# Residue replacements in an antibody Fv directed at a Klebsiella DUF551 domain-containing protein

The target, a DUF551 domain-containing protein from Klebsiella: MVSEEFIVWRKVSDGRPEIKGKYLVYSSYGVCTAWFDPEWSNKFQDCDSNNDEGMEDFDGNVFTVSHWRLLPEPPTE

The starting Fv, numbered sequentially along each chain: VH: EVQLVESGGGLVQPGGSLRLSCAASGFTFSDFGLSWVRQAPGKGPEWVANINPNGGSTHYVDSVKGRFTISRDNAKNSLYLQMNSLRAEDTAVYYCARAKSRYLEFVYWGQGTLVTVSS VL: DIQMTQSPSSLSASVGDRVTVTCRASEFISDYLNWYQQKPGKAPKVLIYAASRLQSGVPSRFSGSGSGTDFTLTISSLQPEDFATYYCQQGLSHPTTFGQGTKLEIK

Folding the sequences together gives this model.
């Protein structure tokens, strides 16, 4: 079983990731994956649309993120 | 329009010091990490240093560690490079640069400022 | 550090030719490979990012391919304004590193 310690949601108001990588986010687009590189920016980038946090898409929808967490570990079997 | 404008270059003796500045506009400065990239005459670009958005993390190419210090003032939209113990091999045009995405493609550059280290 | 090696160091070609430049990384870099064009007295200009994605405003005669360690920049029909030096750069790990360059001369 994957340990439940890997499924802790964190608010962006409490901090953002310190390590470059892909994360699960709870966003205006729902639960999705997003890139975060703290050396490049303090913004998430949606992996699907490549839209940056706080930016409007063509339809006027803004990508916003309220929570993030680590991706689960891959299966061992 | 993203703009980056470097200043502070000049002629300096070996062992001397210079402080470079980069004034930024056209983007939310505190949201992005920034880099210094240099280019010696006849050579390719060399990344020198970077600093993350809040200034808490910095990285340097090995040849400048202990001699150069990158810093930023988010209230002034300014990036700095303090260069101490300068050597002839530090002679280059120094660019302030920002990547557009996580791929670190440097789309935004200043005009560059020339640093010449010579006796 | 990840070393980027470009080939050839220089080449000459005629207007209209198809030109290729290669770049090899010393370690796996996935698609974290960017291509730049630089003309004398100017800062480098991004042509291709993420190995194959065309930067906005760059002519479609430029294309990039490859993944992992071996990458290629192609100019499908060389134009007089393409006289320049071309650099690859890996963006995966610190320090980000550039190739030594390929100088393209048009004859």
């Amino acid at each position: 079983m994957v340990s439940e310690e890997f499924i802790v949601w964190r608010k962006v108001s409490d901090g953002r990731p310190e390590i470059k990588g892909k994360y699960l986010v709870y966003s205006s687009y729902g639960v999705c994956t997003a890139w975060f590189d703290p050396e490049w920016s303090n913004k998430f980038q949606d992996c699907d649309s490549n839209n940056d946090e706080g930016m409007e898409d063509f339809d006027g929808n803004v990508f916003t993120v309220s929570h993030w967490r680590l991706l689960p570990e891959p299966p061992t079997e | 329009e993203v703009q980056l404008v470097e200043s502070g270059g000049g002629l300096v003796q070996p062992g001397g010091s210079l402080r470079l500045s980069c004034a930024a506009s056209g983007f939310t400065f505190s949201d992005f990490g920034l880099s210094w990239v240099r280019q010696a005459p006849g050579k390719g670009p060399e990344w020198v240093a970077n600093i993350n958005p809040n200034g808490g993390s910095t990285h340097y190419v090995d040849s400048v560690k202990g001699r150069f210090t990158i810093s930023r003032d988010n209230a002034k939209n300014s990036l700095y490079l303090q260069m101490n113990s300068l050597r002839a091999e530090d002679t280059a045009v120094y660019y302030c640069a920002r990547a557009k995405s996580r791929y670190l493609e440097f789309v935004y550059w200043g005009q560059g400022t020339l640093v010449t280290v010579s006796s | 550090d990840i070393q980027m090696t470009q080939s050839p160091s220089s080449l000459s070609a005629s207007v209209g030719d198809r030109v290729t430049v290669t770049c090899r990384a010393s370690e796996f870099i996935s698609d974290y490979l960017n291509w730049y064009q630089q003309k004398p007295g100017k800062a480098p200009k991004v042509l291709i990012y993420a190995a194959s994605r065309l930067q906005s405003g760059v002519p479609s005669r430029f294309s990039g391919s490859g993944s992992g360690t071996d990458f290629t920049l192609t100019i499908s029909s060389l134009q007089p304004e393409d006289f320049a030096t071309y650099y690859c750069q890996q963006g995966l790990s610190h320090p980000t590193t550039f190739g030594q360059g390929t100088k393209l001369e048009i004859k």

All structures and outcomes here are a computer model's predictions, not laboratory measurements.

1. The first replacement is heavy-chain F32Q, in CDR-H1, where the phenylalanine rests against target W40 and S41. The mutant ranks worse, and the starting design remains the parent sequence. No reliable pose emerges, which suggests that a flexible amide is a poor substitute for the ring beside the target's tryptophan.

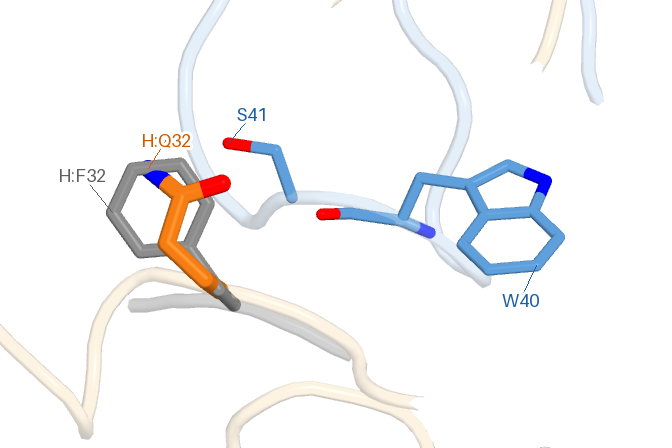
Heavy-chain F32Q beside target W40 and S41, with the old side chain gray, the new one orange and target residues blue. Here and below, any dashes link polar atoms that lie close in one sampled model; only those that persist from model to model count as bonds in the text.

2. Heavy-chain P53W replaces a CDR-H2 proline lying against target S41. Predicted binding is greatly improved, and this becomes the parent sequence. The tryptophan covers target P38, S41 and N42, and its backbone hydrogen-bonds to that of P38. Nearby bonds rearrange, with heavy-chain R102 gaining one to target Q45 and heavy-chain S57 losing one to target E39. The broad ring and the backbone NH, which proline lacks, probably both help.

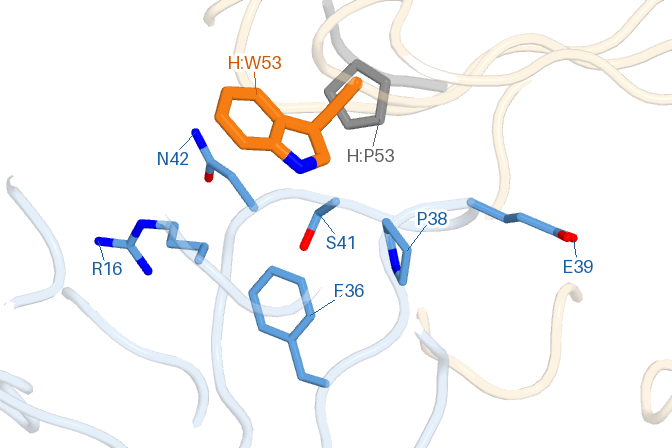
Heavy-chain P53W with target P38, S41 and N42.

3. Heavy-chain S30N/W53I alters a serine that grazes target N42 and the tryptophan covering target P38, S41 and N42. Computed binding goes down sharply, and the pair is discarded. The complex has no dependable pose. Losing the flat ring is a plausible cause, but the two effects cannot be separated.

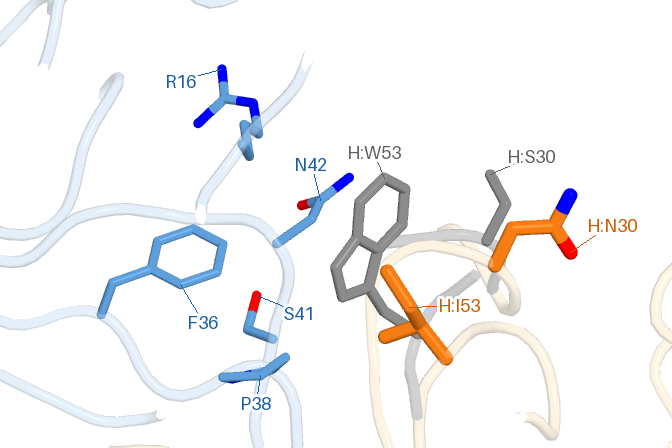
Heavy-chain S30N/W53I near target P38, S41 and N42.

4. Heavy-chain K100E reverses the charge of a CDR-H3 residue whose backbone hydrogen-bonds to target W40. Predicted binding is essentially unchanged, so the parent sequence stands. Glutamate keeps the same bond, suggesting that the main chain matters more here than the charge.

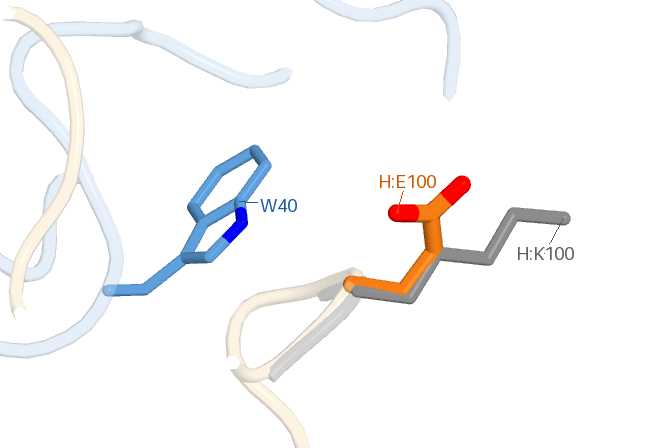
Heavy-chain K100E with target W40.

5. Heavy-chain N50H is combined with light-chain Y32W. The asparagine sits against target E39, while the tyrosine only brushes target K20 and W35. This mutant ranks far worse and is dropped. It cannot be placed on the target with confidence; either larger side chain might crowd the interface.

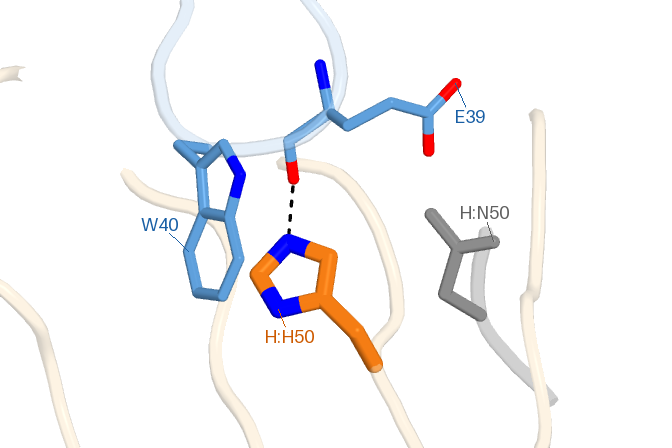
Heavy-chain N50H near target E39 and W40.

6. In CDR-H2, heavy-chain N52D replaces an amide touching target P38 and E39. Computed binding goes up, and the parent sequence now carries P53W/N52D. The aspartate stays against P38 but no longer touches E39, as might be expected of like charges. These contacts do not explain the gain.

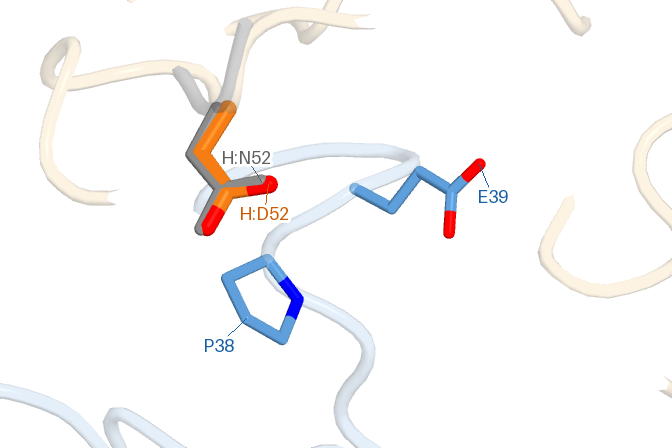
Heavy-chain N52D beside target P38 and E39.

7. Heavy-chain A99D replaces a CDR-H3 alanine in slight contact with target W40. Predicted binding is greatly reduced, and alanine is retained. The aspartate touches and hydrogen-bonds to W40, but the Fv shifts: heavy-chain N50 loses target E39, heavy-chain D52 loses target P38, and heavy-chain W53 loses its backbone bond to P38. Accommodating a larger, charged group here apparently disrupts CDR-H2's hold, despite new contacts from CDR-H1.

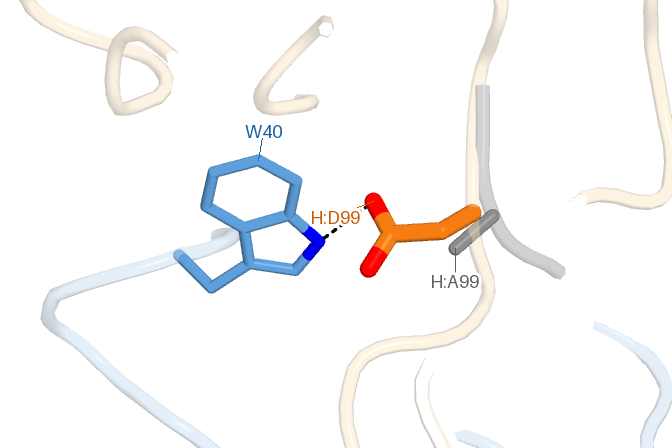
Heavy-chain A99D with target W40.

8. The next mutant pairs heavy-chain G33D with light-chain L92G. The glycine bonds backbone to backbone with target W40, and the leucine, in CDR-L3, has a backbone hydrogen bond to target K20. It ranks far worse, leaving the parent sequence in place. No trustworthy pose is found. An aspartate could obstruct the close approach to W40, though a more flexible CDR-L3 may also contribute.

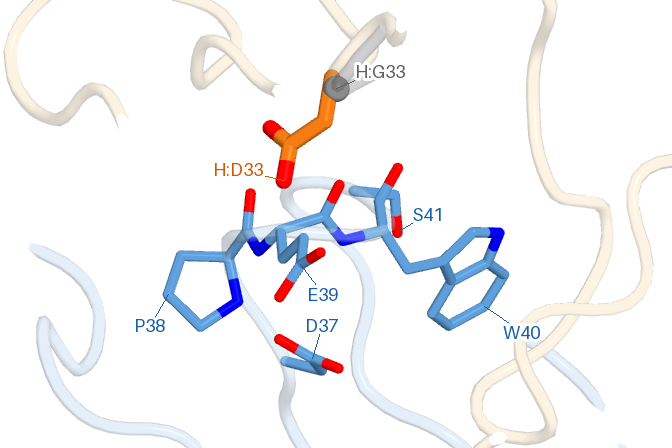
Heavy-chain G33D near target E39, W40 and S41.

9. Heavy-chain K100H and light-chain L92I together replace residues with backbone hydrogen bonds to target W40 and K20, respectively. Computed binding goes down, and neither is kept. In a shifted pose, the histidine touches target Q45 and hydrogen-bonds to target N50, while the isoleucine has no lasting contact. Both backbone bonds disappear, as does heavy-chain D31's side-chain bond to target N42. These losses probably outweigh the gains, though neither replacement can be singled out.

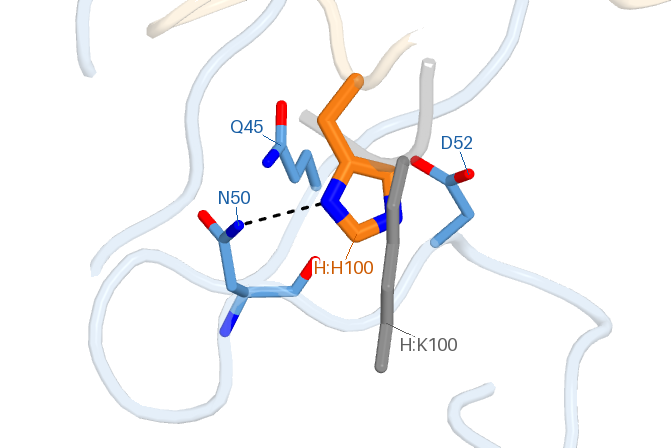
Heavy-chain K100H with target Q45 and N50.

10. Heavy-chain N50Y changes only the asparagine against target E39. Predicted binding is much reduced, and the mutant is set aside. As with the histidine in mutant 5, no convincing pose results, so this position probably has too little room for a ring.

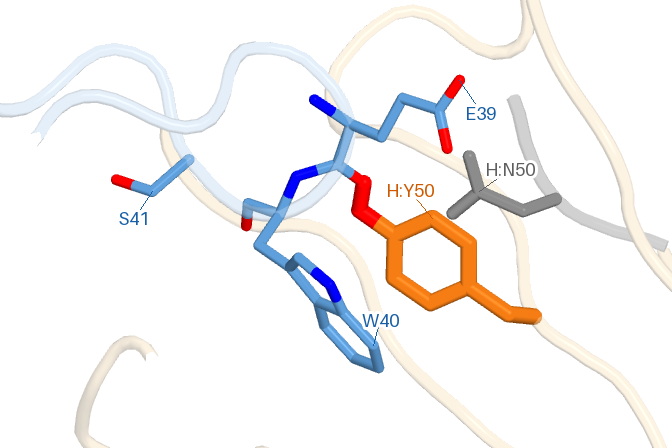
Heavy-chain N50Y near target E39, W40 and S41.

11. Heavy-chain R102M replaces the CDR-H3 arginine that lies against target W35 and hydrogen-bonds to target Q45. The mutant ranks worse, so arginine stays. Methionine touches target W35, W40 and Q45 but loses the hydrogen bond, and nonpolar contact seemingly cannot make up for it.

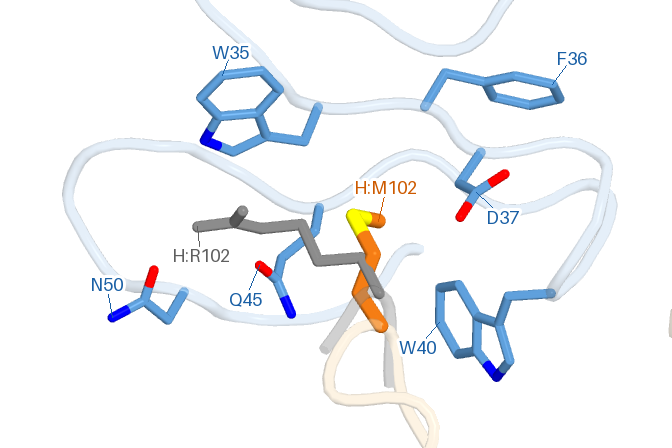
Heavy-chain R102M among target W35, W40 and Q45.

12. Heavy-chain R102L puts a branched side chain in place of the same arginine, beside target W35 and Q45. Computed binding goes down, and the parent sequence is kept. Leucine reaches target W35, D37, W40 and Q45 without a hydrogen bond. Both replacements suggest that this partly aromatic, partly polar patch suits arginine, which can lie against a ring while donating hydrogen bonds.

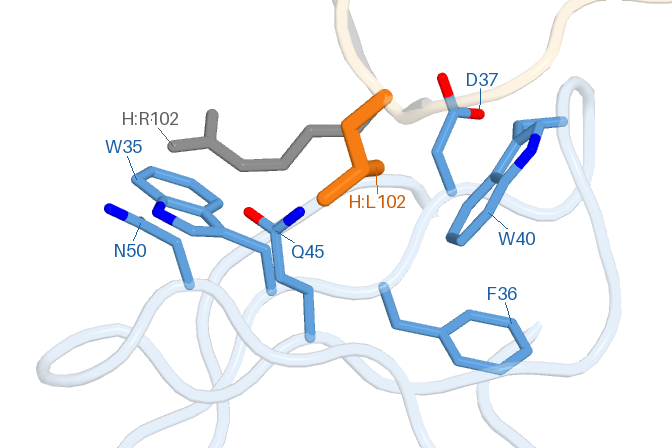
Heavy-chain R102L among target W35, D37, W40 and Q45.

13. Heavy-chain G33R adds a long side chain where the CDR-H1 backbone bonds to that of target W40. It ranks far worse and is not carried forward. The pose is again uncertain. Since mutants with either charge here fare badly, lack of space is the likelier explanation.

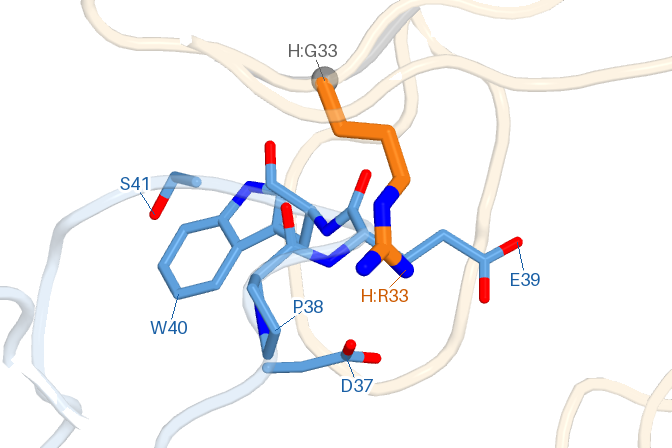
Heavy-chain G33R near target D37, E39 and W40.

14. Heavy-chain D31T replaces a CDR-H1 aspartate that hydrogen-bonds to target N42 through both backbone and side chain and forms a salt bridge with target K43. Predicted binding is reduced, so aspartate remains. Threonine preserves the backbone bond and still touches N42, but the side-chain bond and salt bridge are gone, which probably accounts for the decline.

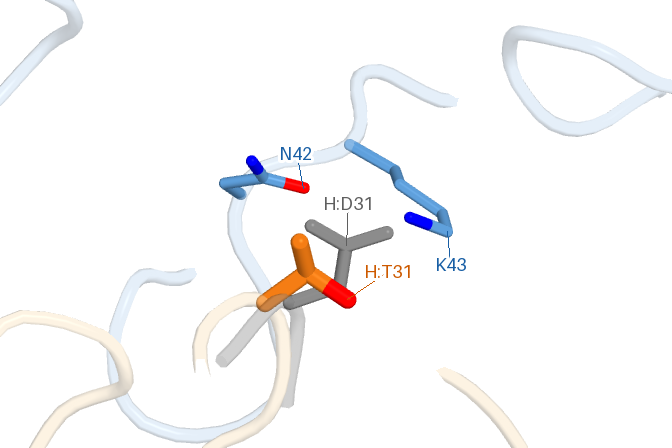
Heavy-chain D31T with target N42 and K43.

15. Light-chain L92N/T96F alters CDR-L3, where the leucine has a backbone bond to target K20 and the threonine makes no persistent contact. The mutant ranks better and becomes the parent sequence. Asparagine keeps the K20 bond, phenylalanine settles against target E39, and heavy-chain N50 and H59 now hydrogen-bond to E39. The ring may hold that glutamate among its polar partners, but neither replacement is tested alone.

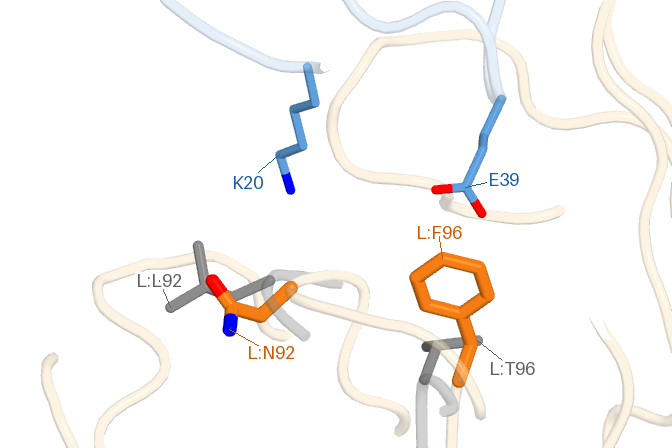
Light-chain L92N/T96F with target K20 and E39.

16. Heavy-chain W53Y exchanges the ring covering target P38, S41 and N42. Computed binding holds about level, and tryptophan is retained. Tyrosine preserves those contacts and the backbone bond to P38, and also reaches target F36. Either large aromatic appears to suit this surface.

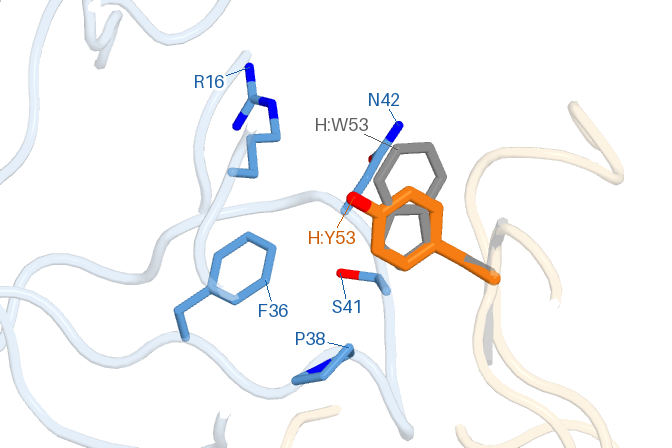
Heavy-chain W53Y with target F36, P38, S41 and N42.

The best design overall is mutant 15, carrying heavy-chain N52D/P53W and light-chain L92N/T96F. It ranks far better than the starting Fv, and its interface is predicted with confidence.

Final sequence: VH: EVQLVESGGGLVQPGGSLRLSCAASGFTFSDFGLSWVRQAPGKGPEWVANIDWNGGSTHYVDSVKGRFTISRDNAKNSLYLQMNSLRAEDTAVYYCARAKSRYLEFVYWGQGTLVTVSS VL: DIQMTQSPSSLSASVGDRVTVTCRASEFISDYLNWYQQKPGKAPKVLIYAASRLQSGVPSRFSGSGSGTDFTLTISSLQPEDFATYYCQQGNSHPFTFGQGTKLEIK

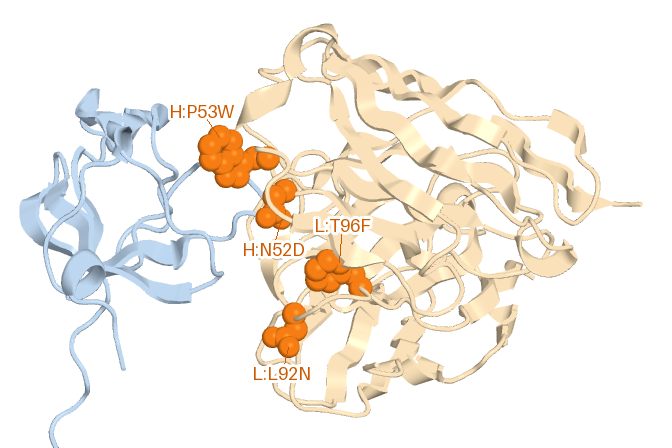
The final complex, with the target pale blue, the Fv pale orange and side chains that differ from the start shown as orange spheres.

The predictions favor a binder that grips the target's loop from P38 to K43, with added contacts at W35, Q45 and K20. On the heavy chain, they favor tryptophan or tyrosine at 53 to cover target P38, S41 and N42, with aspartate at 52 alongside. Heavy-chain D31 supplies an acid for target N42 and K43, F32 a ring against that loop, and R102 a long hydrogen-bond donor for target W35 and Q45. Target E39 is best met by polar groups, from heavy-chain N50 and H59 and light-chain H94, with light-chain F96, introduced together with N92, beside it. Heavy-chain 100 and light-chain 92 act through backbone bonds, and the former accepts either charge.

The predictions disfavor bulky or charged side chains at heavy-chain G33 and A99, close to target W40, along with rings at heavy-chain 50 and nonpolar substitutes for R102. New contacts tend not to help when they displace the pose or cost an existing hydrogen bond.